# A two-helix binder on the acidic face of YbeY

The target is the endoribonuclease YbeY from a Gammaproteobacteria bacterium, an enzyme known for its part in ribosomal RNA processing. The binder is an 80-residue minibinder whose two helices both touch the target. Everything said here about structure or binding was calculated by computer, and none of it was observed in an experiment.

Target sequence: MSLNITSIIPSEIQKLEDEMRSLTEMILKEFSQSGKINLKLVSDEEMMELNHKFRDKNKTTNVLAFPNEGLYSLDDEIGDIALNVECLEKESKEQGKELRNHFLHLLAHGILHLLGETHHKIDDERKMEALEIDFLKRLNITNPYKI

Starting design: DPEKEKRIALLKQEIEAIRKAMLAVTEYYRNIIDDIKEKAGGGDEEAQKLIAELKQEQREINYKKFFKIEGLRDELAELQ

In silico complex, binder last:
Amino acid sequence: MSLNITSIIPSEIQKLEDEMRSLTEMILKEFSQSGKINLKLVSDEEMMELNHKFRDKNKTTNVLAFPNEGLYSLDDEIGDIALNVECLEKESKEQGKELRNHFLHLLAHGILHLLGETHHKIDDERKMEALEIDFLKRLNITNPYKI
Amino acid sequence: DPEKEKRIALLKQEIEAIRKAMLAVTEYYRNIIDDIKEKAGGGDEEAQKLIAELKQEQREINYKKFFKIEGLRDELAELQ
């Protein structure tokens, strides 16, 4: 309900859909935020196109967040998130992380970026990381910033 | 440093101007969409398709403006 997945869900992460929705609801509830988040699961090529179109950069990335909330929104929306599945798979292997854990971490990261426009408690990187650690702990995911 | 303070003030002014422009974009599209809804009524498939396209246009225009604000915020952070 709060999370609207606007793309095909790749088979590698289909089992995560319920956790993706639960994580989204958990974060929004913590901030007393209502509204819809649109999630698009993209390829490297699609992400490079988005990054070029909106940020004028000729490279791919793992996550992009597009705030569109409050008076800026035509609907009851919070914003859009693009997650690069190919990049997350590569990063999880390189970092020795379970794909589930890395994927849910980057989803939380994207959601917190959307909320940072109207919630000053998320206005720096350290505060955002602390929130990510706390939310992921509730899912039995260890601190993703601990090497 | 008076030059740094002047630059900081200009960046903050530009960020605020862009935010006002984003609000104006949203209101522009809202007025068009509301007019279409009033004239077409519910169930008009062509009207709903046009409304969806207009909403997408609004989002893309404001997303570009948002990322411009993010660049200005990065510059502010470097000055402070």
């Amino acid at each position: 309900m709060s999370l609207n997945i606007t793309s095909i869900i790749p088979s590698e992460i289909q089992k995560l859909e319920d956790e993706m929705r639960s994580l989204t609801e958990m974060i929004l509830k913590e901030f007393s935020q209502s509204g819809k988040i649109n999630l698009k699961l993209v390829s490297d090529e699609e992400m490079m196109e988005l990054n070029h179109k909106f940020r004028d950069k000729n490279k791919t990335t793992n996550v992009l967040a597009f705030p569109n909330e409050g008076l800026y929104s035509l609907d009851d929306e919070i914003g859009d998130i693009a997650l690069n599945v190919e990049c997350l798979e590569k990063e999880s292997k390189e970092q020795g992380k379970e794909l589930r854990n890395h994927f849910l971490h980057l989803l939380a990261h994207g959601i917190l970026h959307l909320l940072g426009e109207t919630h000053h408690k998320i206005d720096d990187e350290r505060k955002m990381e602390a929130l990510e650690i706390d939310f992921l702990k509730r899912l039995n995911i260890t601190n993703p910033y601990k090497i | 440093d008076p030059e740094k303070e002047k630059r900081i003030a200009l960046l903050k002014q530009e960020i605020e101007a862009i935010r006002k422009a984003m609000l104006a974009v949203t209101e522009y599209y809202r007025n068009i969409i509301d007019d279409i809804k009033e004239k077409a009524g519910g169930g008009d498939e062509e009207a709903q398709k046009l409304i969806a396209e207009l909403k997408q246009e609004q989002r893309e225009i404001n997303y570009k403006k948002f990322f411009k604000i993010e660049g200005l915020r990065d510059e502010l952070a470097e000055l402070q």

In the modelled complex, helix 1 of the binder lay along a target loop, where Met22, Leu23 and Thr26 met the target's Tyr72 while Tyr29 and Arg30 met its Leu74. Helix 2 ran from that loop to the target's Phe54, Phe66 and Pro67. The binder's Tyr63 and Phe67 filled much of this second region. Charge framed the site: the binder's Arg59 paired with the target's Glu77, its Glu60 with Lys53, its Lys55 with Asp75, and its Arg19 and Arg73 with Glu117.

Each mutant below was compared with the template, meaning the best design so far. At first, that was the starting design.

## From Leu23 to Phe67, across both helices

The first mutant combined Leu23Trp, Arg59Ala, Lys64Arg and Phe67Leu. In the template, Leu23 packed against the target's Leu71 and Tyr72, Arg59 formed a salt bridge with Glu77, Lys64 lay on Phe54, and Phe67 covered Phe54, Arg55 and Phe66. The four-edit variant was predicted to bind much less strongly, so the template stayed as it was. The model could not place this binder reliably, which leaves no new contacts to read. Losing the charge at 59 and the aromatic ring at 67 may both have hurt, but the edits can't be separated.

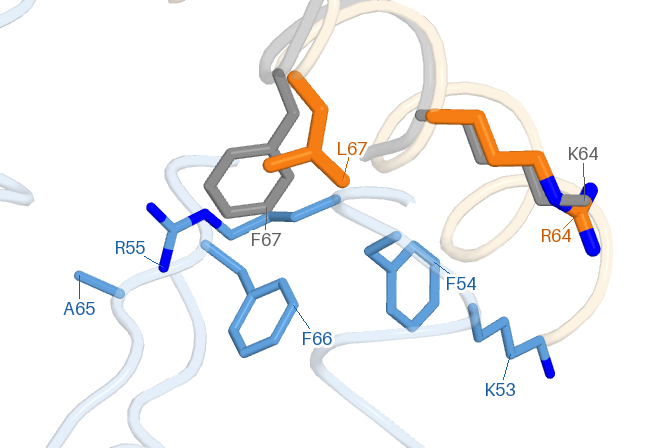
Phe67Leu and Lys64Arg laid onto the earlier design's pose, with the old side chains in gray, the new ones in orange and the target's Lys53, Phe54, Arg55, Ala65 and Phe66 in blue. Throughout, dashed lines are the polar contacts of just the one model drawn; the text follows the consensus of the predictions, so the two can differ.

The next mutant carried Met22Arg, Thr26Val, Gln58Asn and Phe66Tyr. Met22 had packed on the target's Tyr72. Thr26 had packed on Tyr72 and Leu74 and hydrogen-bonded to the backbone of Tyr72, as had Gln58, which also touched Leu74. Phe66 had rested on Pro67 and Glu117. Judged against the template, this mutant's predicted hold on the target was firmer, and all four edits were carried forward. Arg22 now formed a salt bridge with Glu69, and Tyr66 kept its packing while adding a hydrogen bond to Glu117. Asn58 kept the old contacts of Gln58, whereas Val26 kept only Tyr72. The likeliest reason is the new polar pairing with two acidic target residues, though no edit was tested alone.

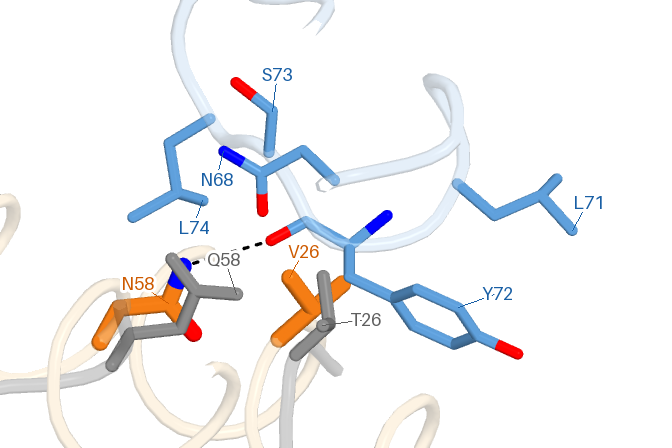
Thr26Val and Gln58Asn near the target's Asn68, Leu71, Tyr72, Ser73 and Leu74.

## The Tyr72 loop and the Pro67–Glu117 corner

Lys55His and Tyr66Met came next. Lys55 packed on the target's Leu74 and Asp75 and formed a salt bridge with Asp75; Tyr66 held Pro67 and Glu117 as just described. With these two edits introduced, the model expected looser binding, and the template was kept. His55 still packed on both residues but lost the salt bridge, and Met66 touched only Pro67. Methionine's side chain cannot replace tyrosine's hydroxyl in a hydrogen bond to Glu117, which probably contributed.

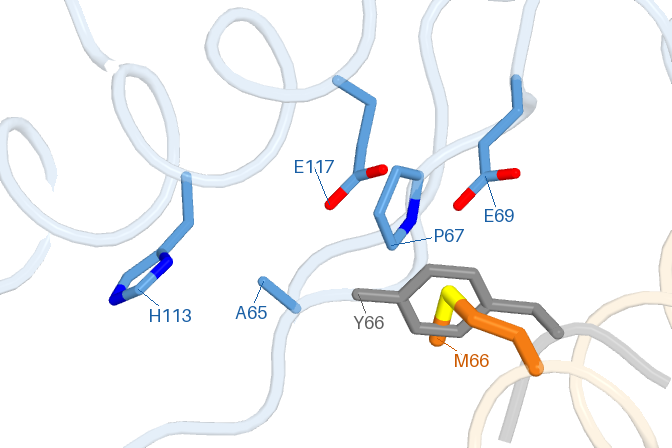
Tyr66Met beside the target's Ala65, Pro67, Glu69, His113 and Glu117.

Another mutant paired Val26Met with Tyr63Phe. Val26 packed on the target's Tyr72. Tyr63 packed on Phe54, Phe66, Asn68 and Asp80, and also hydrogen-bonded to Asn68, Asp80 and the backbone of Phe66. After these edits, the binder was predicted to show a loss in affinity relative to the template, which went on unchanged. Met26 gained contact with Leu74, and Phe63 kept all of its packing but none of its hydrogen bonds. Since phenylalanine is tyrosine without the hydroxyl, that lost polar contact is the simplest explanation, although Val26Met may have played a part.

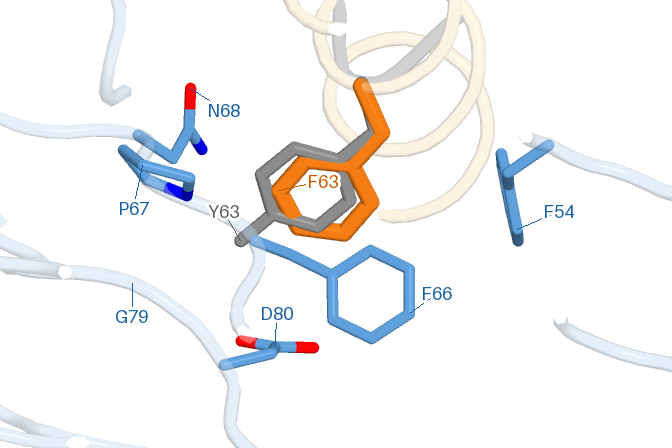
Tyr63Phe among the target's Phe54, Phe66, Pro67, Asn68, Gly79 and Asp80.

Four edits followed together: Arg22Glu, Leu23Ala, Glu60Leu and Tyr66His. Arg22 formed a salt bridge with the target's Glu69, Leu23 packed on Tyr72, Glu60 paired with Lys53 and lay on Phe54, and Tyr66 held Pro67 and Glu117. The mutant was expected to bind far less strongly, and none of its edits was kept. Glu22 now sat near Glu69 with the same charge, and Leu60 lost Lys53 and only grazed Phe54. Ala23 still met Tyr72, while His66 kept its packing but moved its hydrogen bond to Glu69. Repulsion at 22 and the lost charge pair at 60 are plausible causes, with their shares unknown.

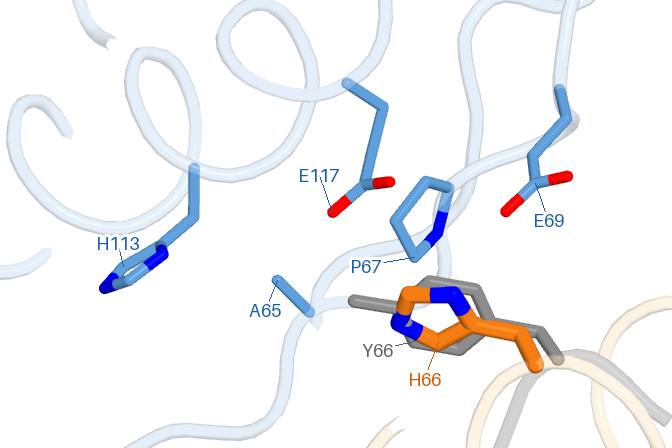
Tyr66His beside the target's Ala65, Pro67, Glu69, His113 and Glu117.

## Both helices beside Tyr72

Arg19Asn and Asn62Gln changed two positions facing the same target residue. Arg19, on helix 1, by now made only glancing contact with Tyr72, while Asn62, on helix 2, packed against it. Against the template, the mutant's modelled grip was firmer, and it became the new template. Asn19 formed a hydrogen bond to Tyr72, and Gln62 packed there as Asn62 had. Elsewhere, the binder's Arg59 added a salt bridge with Asp80, while Lys55 lost its pairing with Asp75. A polar side chain that meets Tyr72 directly may explain the gain, but the two edits arrived together.

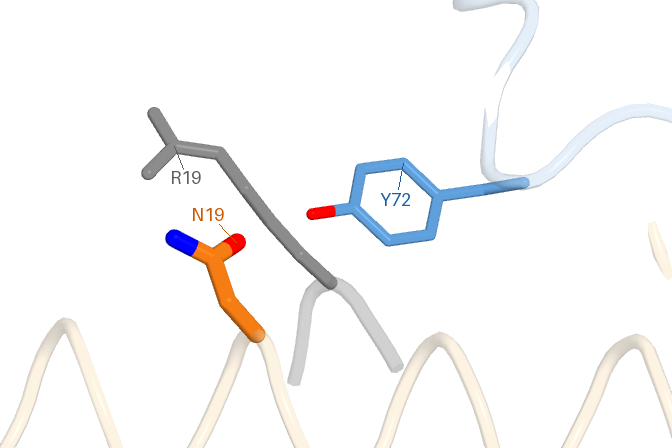
Arg19Asn facing the target's Tyr72.

Arg59Tyr was then combined with Tyr66Met. In the new template, Arg59 formed salt bridges with the target's Asp75, Glu77 and Asp80, and Tyr66 still held Pro67 and Glu117. If these edits were introduced, the model foresaw much looser binding, so the template stood. The binder could not be placed with any confidence, so the contacts offer no direct explanation. Removing a positive charge from among three acidic residues is a reasonable suspect.

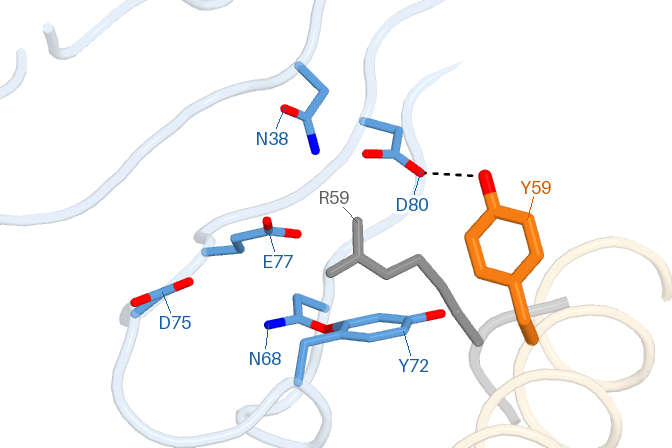
Arg59Tyr near the target's Asn38, Asn68, Tyr72, Asp75, Glu77 and Asp80.

## Lys53 and the positions without contacts

Lys6Ala and Glu60Asp made a gentler pair. Lys6 had no lasting contact with the target, whereas Glu60 formed a salt bridge with Lys53 and packed on Phe54. After these edits, the binder was expected to show near parity in affinity with the template, which was not replaced. Asp60 kept both contacts. Aspartate carries the same charge as glutamate, which likely explains why so little changed.

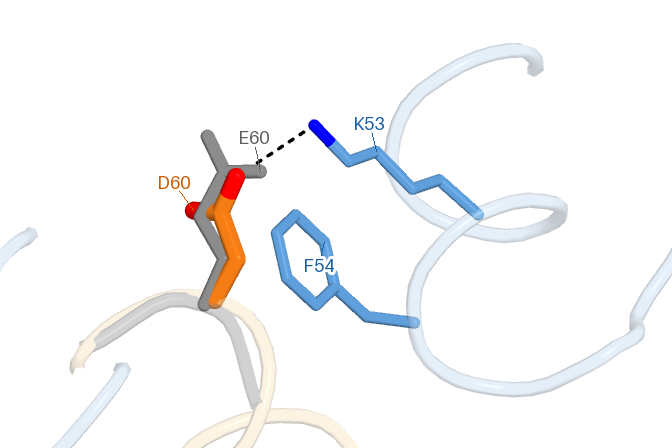
Glu60Asp beside the target's Lys53 and Phe54.

Glu53Gln and Asp74Phe altered two helix 2 residues that had no steady contact with the target. This mutant was predicted to bind about as strongly as the template, and it was not carried forward. Neither new side chain found a partner on the target. With no contact made or lost at either position, a small effect is unsurprising, even for a change as drastic as aspartate to phenylalanine.

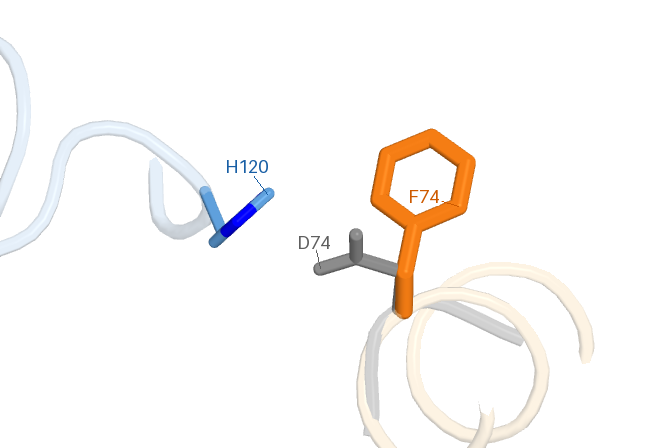
Asp74Phe, drawn with the target's His120.

## Around Asp75, Glu77 and Asp80

Arg59Tyr returned, this time with Glu70Thr. Arg59 still paired with the target's Asp75, Glu77 and Asp80, and Glu70 hydrogen-bonded to His113. Compared with the template, the mutant's predicted hold was much looser, and the template remained. Here the pose was readable. Tyr59 packed on Asn68, Ser73, Leu74 and Asp75 and formed several hydrogen bonds, including one to Asp75, while Thr70 touched nothing. Tyrosine made plenty of contacts but brought no positive charge to this acidic patch, which may be why they did not compensate.

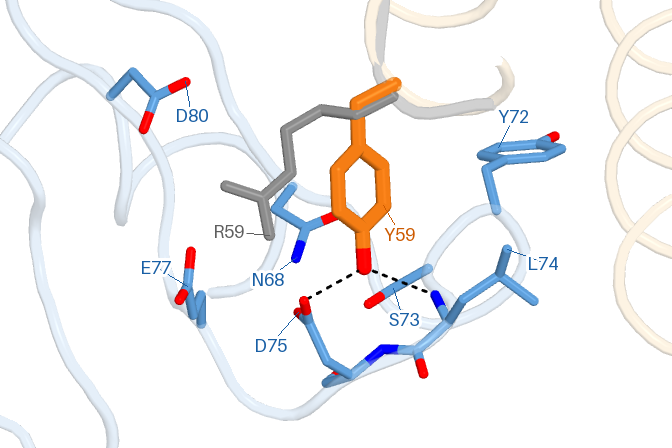
Arg59Tyr among the target's Asn68, Tyr72, Ser73, Leu74, Asp75, Glu77 and Asp80.

A four-edit mutant then brought Asn19Ser, Arg22Tyr, Tyr63Phe and Tyr66Arg. Asn19 hydrogen-bonded to the target's Tyr72, and Arg22 paired with Glu69. Tyr63 packed on Phe54, Phe66, Pro67 and Asp80, with hydrogen bonds to Asp80 and the backbone of Phe66. Tyr66 held Pro67 and Glu117. With all four introduced, the computed result was much looser binding, and the template was retained. No dependable pose emerged, so the cause can't be seen directly. The lost charge at 22 and lost hydroxyl at 63 are candidates.

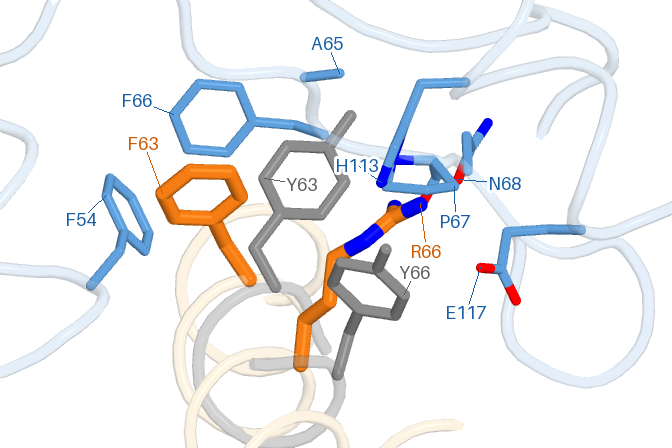
Tyr63Phe and Tyr66Arg laid onto the earlier design's pose, with the target's Phe54, Ala65, Phe66, Pro67, Asn68, His113 and Glu117.

Arg22Thr, Gln62Tyr, Tyr63Trp and Lys64Phe put three aromatic residues in a row on helix 2. Until then, Arg22 had paired with the target's Glu69, Gln62 had packed on Tyr72, Tyr63 had made the contacts just listed, and Lys64 had lain on Phe54. After these edits, the binder was predicted to show a large loss in affinity relative to the template, which stayed in place. Thr22 kept Tyr72 but not Glu69. Tyr62 reached Asn68 as well as Tyr72, Trp63 lost Pro67 and every hydrogen bond, and Phe64 scarcely met Phe54. The added aromatic surface probably did not repay the lost polar contacts.

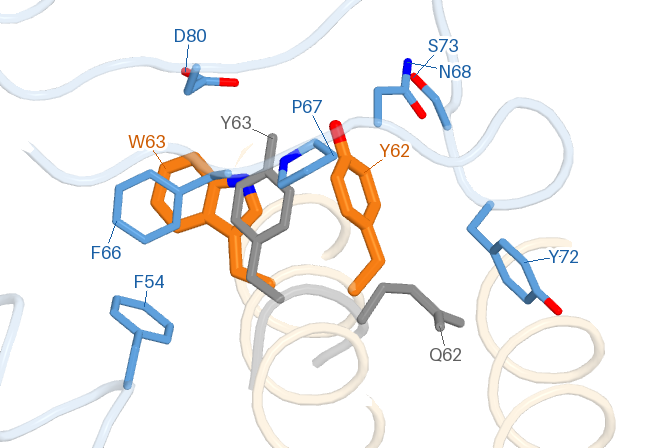
Tyr63Trp and Gln62Tyr near the target's Phe54, Phe66, Pro67, Asn68, Tyr72, Ser73 and Asp80.

## Leu74 and Phe54

Leu23Ala and Lys55Glu came together. Leu23 packed on the target's Tyr72, and Lys55 on Leu74. The mutant was predicted to bind less strongly, and the template was not changed. Ala23 hardly reached Tyr72. Glu55 still packed on Leu74 but placed a negative charge near Asp75, and the binder's Arg59 lost its salt bridge with Asp80. Like charges repel, so Glu55 is a plausible problem, as is the smaller side chain at 23.

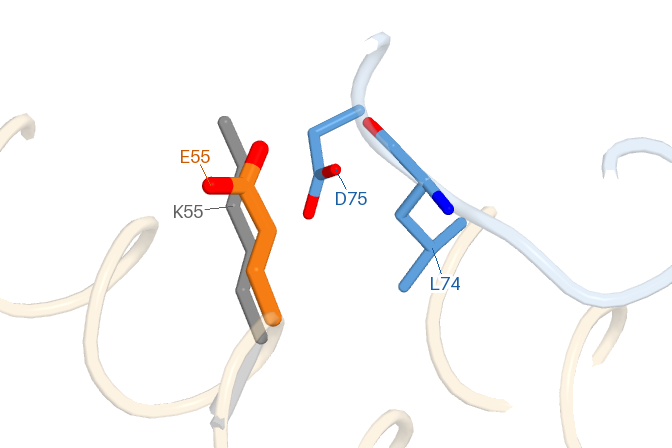
Lys55Glu beside the target's Leu74 and Asp75.

Arg30His and Phe67Tyr touched both helices. Arg30 packed on the target's Leu74, and Phe67 on Phe54, Arg55 and Phe66. Set against the template, the mutant's modelled hold was much looser, and neither edit was kept. His30 still packed on Leu74. Tyr67 gained a hydrogen bond to the backbone of Ala65 but lost Phe54. The added hydroxyl may fit poorly where a purely nonpolar ring had packed, though Arg30His can't be cleared.

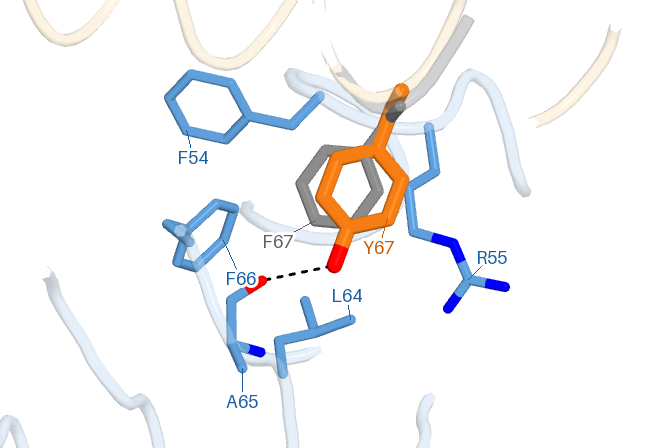
Phe67Tyr near the target's Phe54, Arg55, Leu64, Ala65 and Phe66.

## Tyr72 and Phe54 from both helices

The next mutant held Leu23Lys, Ile33Thr, Glu60Tyr and Gln62Leu. Leu23 and Gln62 both packed on the target's Tyr72, Ile33 just brushed Leu74, and Glu60 paired with Lys53 and lay on Phe54. With these edits in place, the forecast was much looser binding, and the template carried on. The whole binder shifted. Lys23 and Thr33 touched nothing lasting, Leu62 only skimmed Glu69, and Tyr60 packed on Lys53 and Phe54 without the salt bridge. Losing nonpolar packing at 23 probably weakened the predicted hold on Tyr72, but the shift blurs any single cause.

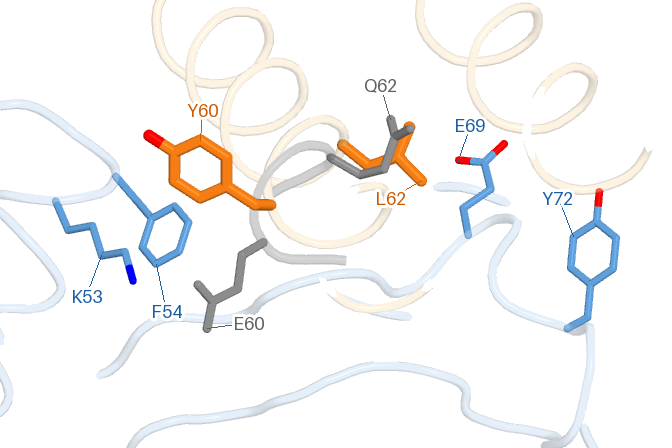
Glu60Tyr and Gln62Leu near the target's Lys53, Phe54, Glu69 and Tyr72.

Asn19Gln, Arg22Met, Glu60Asp and Gln62Asn followed. Asn19 hydrogen-bonded to the target's Tyr72, Arg22 paired with Glu69 and packed on Tyr72, Glu60 held Lys53 and Phe54, and Gln62 packed on Tyr72. After these edits, the binder was expected to show a large loss in affinity relative to the template, which was kept. Gln19 and Asn62 now barely met Tyr72, and Met22 packed there without reaching Glu69. Asp60 held both of its partners, as it had before. The likelier causes therefore lie at the other three positions, including the lost charge at 22.

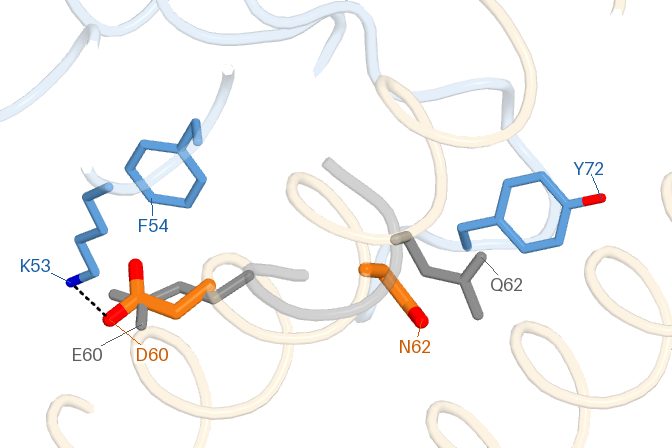
Glu60Asp and Gln62Asn near the target's Lys53, Phe54 and Tyr72.

Leu23Gln, Lys55Gly, Tyr63Trp and Glu70Lys formed another set. Leu23 packed on the target's Tyr72, Lys55 on Leu74, Tyr63 held its aromatic and polar partners, and Glu70 hydrogen-bonded to His113. This mutant was expected to bind less strongly, and the template stood. Gln23 still met Tyr72, but Gly55 all but lost Leu74 and Lys70 touched nothing. Trp63 hydrogen-bonded to the backbone of Pro67 but no longer to Asp80 or the backbone of Phe66. Glycine has no side chain to pack with, which may account for part of the loss.

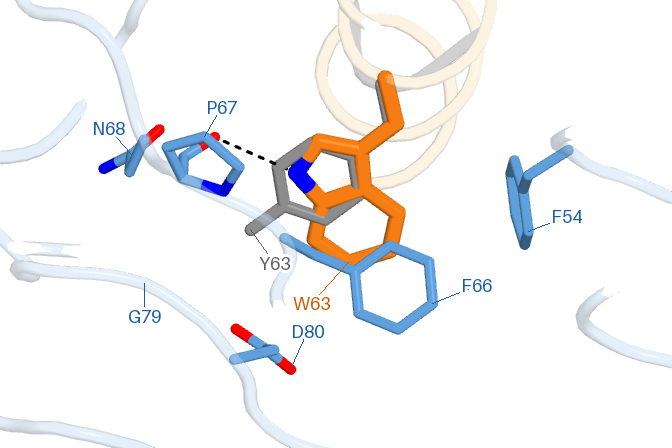
Tyr63Trp among the target's Phe54, Phe66, Pro67, Asn68, Gly79 and Asp80.

One more mutant combined Val26Ile, Arg30Lys, Gln62Ser and Lys64Pro. Val26 packed on the target's Tyr72, Ser73 and Leu74, Arg30 on Leu74, Gln62 on Tyr72, and Lys64 on Phe54. By the model's reckoning, its predicted hold was much looser than the template's, and no edit was adopted. The pose moved again. Ile26 met only Glu69 and Ser62 nothing, while the unchanged Asn19, Arg22 and Leu23 all lost Tyr72. Lys30 and Pro64 kept their contacts. Proline tends to disrupt helices, so Lys64Pro may have helped to move the binder.

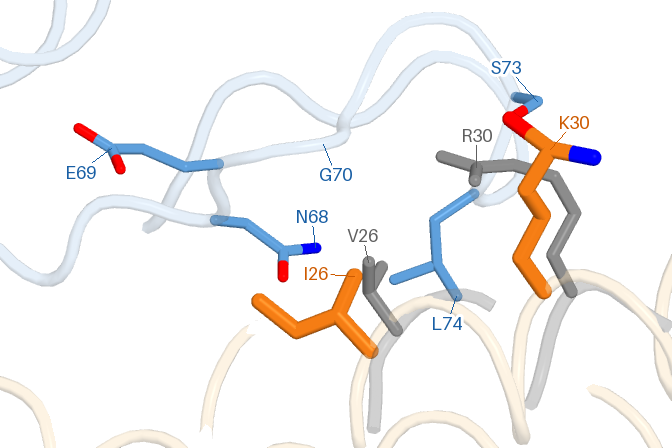
Val26Ile and Arg30Lys, with the old binder laid onto the new pose and the target's Asn68, Glu69, Gly70, Ser73 and Leu74.

The overall best was therefore the template set by Arg19Asn and Asn62Gln, which also carried Met22Arg, Thr26Val, Gln58Asn and Phe66Tyr. It was predicted to bind much more strongly than the starting design.

Final design: DPEKEKRIALLKQEIEAINKARLAVVEYYRNIIDDIKEKAGGGDEEAQKLIAELKQENREIQYKKYFKIEGLRDELAELQ

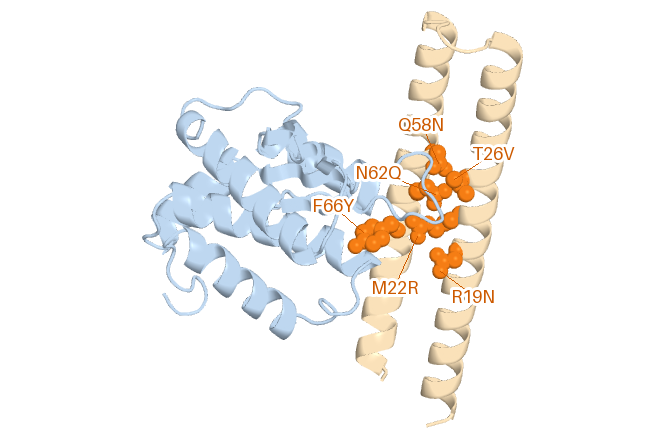
The whole final complex, with the target in pale blue, the binder in pale orange and the side chains that differ from the start as orange spheres.

## What this target wants from a binder

The predictions favor a binder that surrounds the target's Tyr72, covers its Phe54–Pro67 surface with aromatic rings, and answers its many acidic residues with positive charge.

Around Tyr72, they favor a small polar asparagine at 19, a leucine at 23, a compact valine at 26 and a glutamine at 62. Arginine suits 22, where it can pack on Tyr72 and pair with Glu69; every replacement tried there came with a large predicted loss, always in company with other edits. Asn58 adds a hydrogen bond to the loop's backbone.

On the Phe54–Pro67 side, positions 63 and 66 appear to want tyrosine, which offers both a ring and a hydroxyl. Position 67 seems to want phenylalanine. Position 60 needs a negative charge for Lys53, and aspartate looked about as good as glutamate. Arg59 faces Asp75, Glu77 and Asp80, and replacing it coincided with a large predicted loss each time. Lys55 is best kept too, although its salt bridge with Asp75 does not seem essential, since the best design lacked it. Glu70, which reaches His113, also looks worth keeping, on thinner evidence.

The things to avoid are negative charge near Glu69 or Asp75, proline within helix 2, and extra aromatic bulk that costs polar contacts. Most of these edits were tested in groups, so the advice for any single position remains an inference.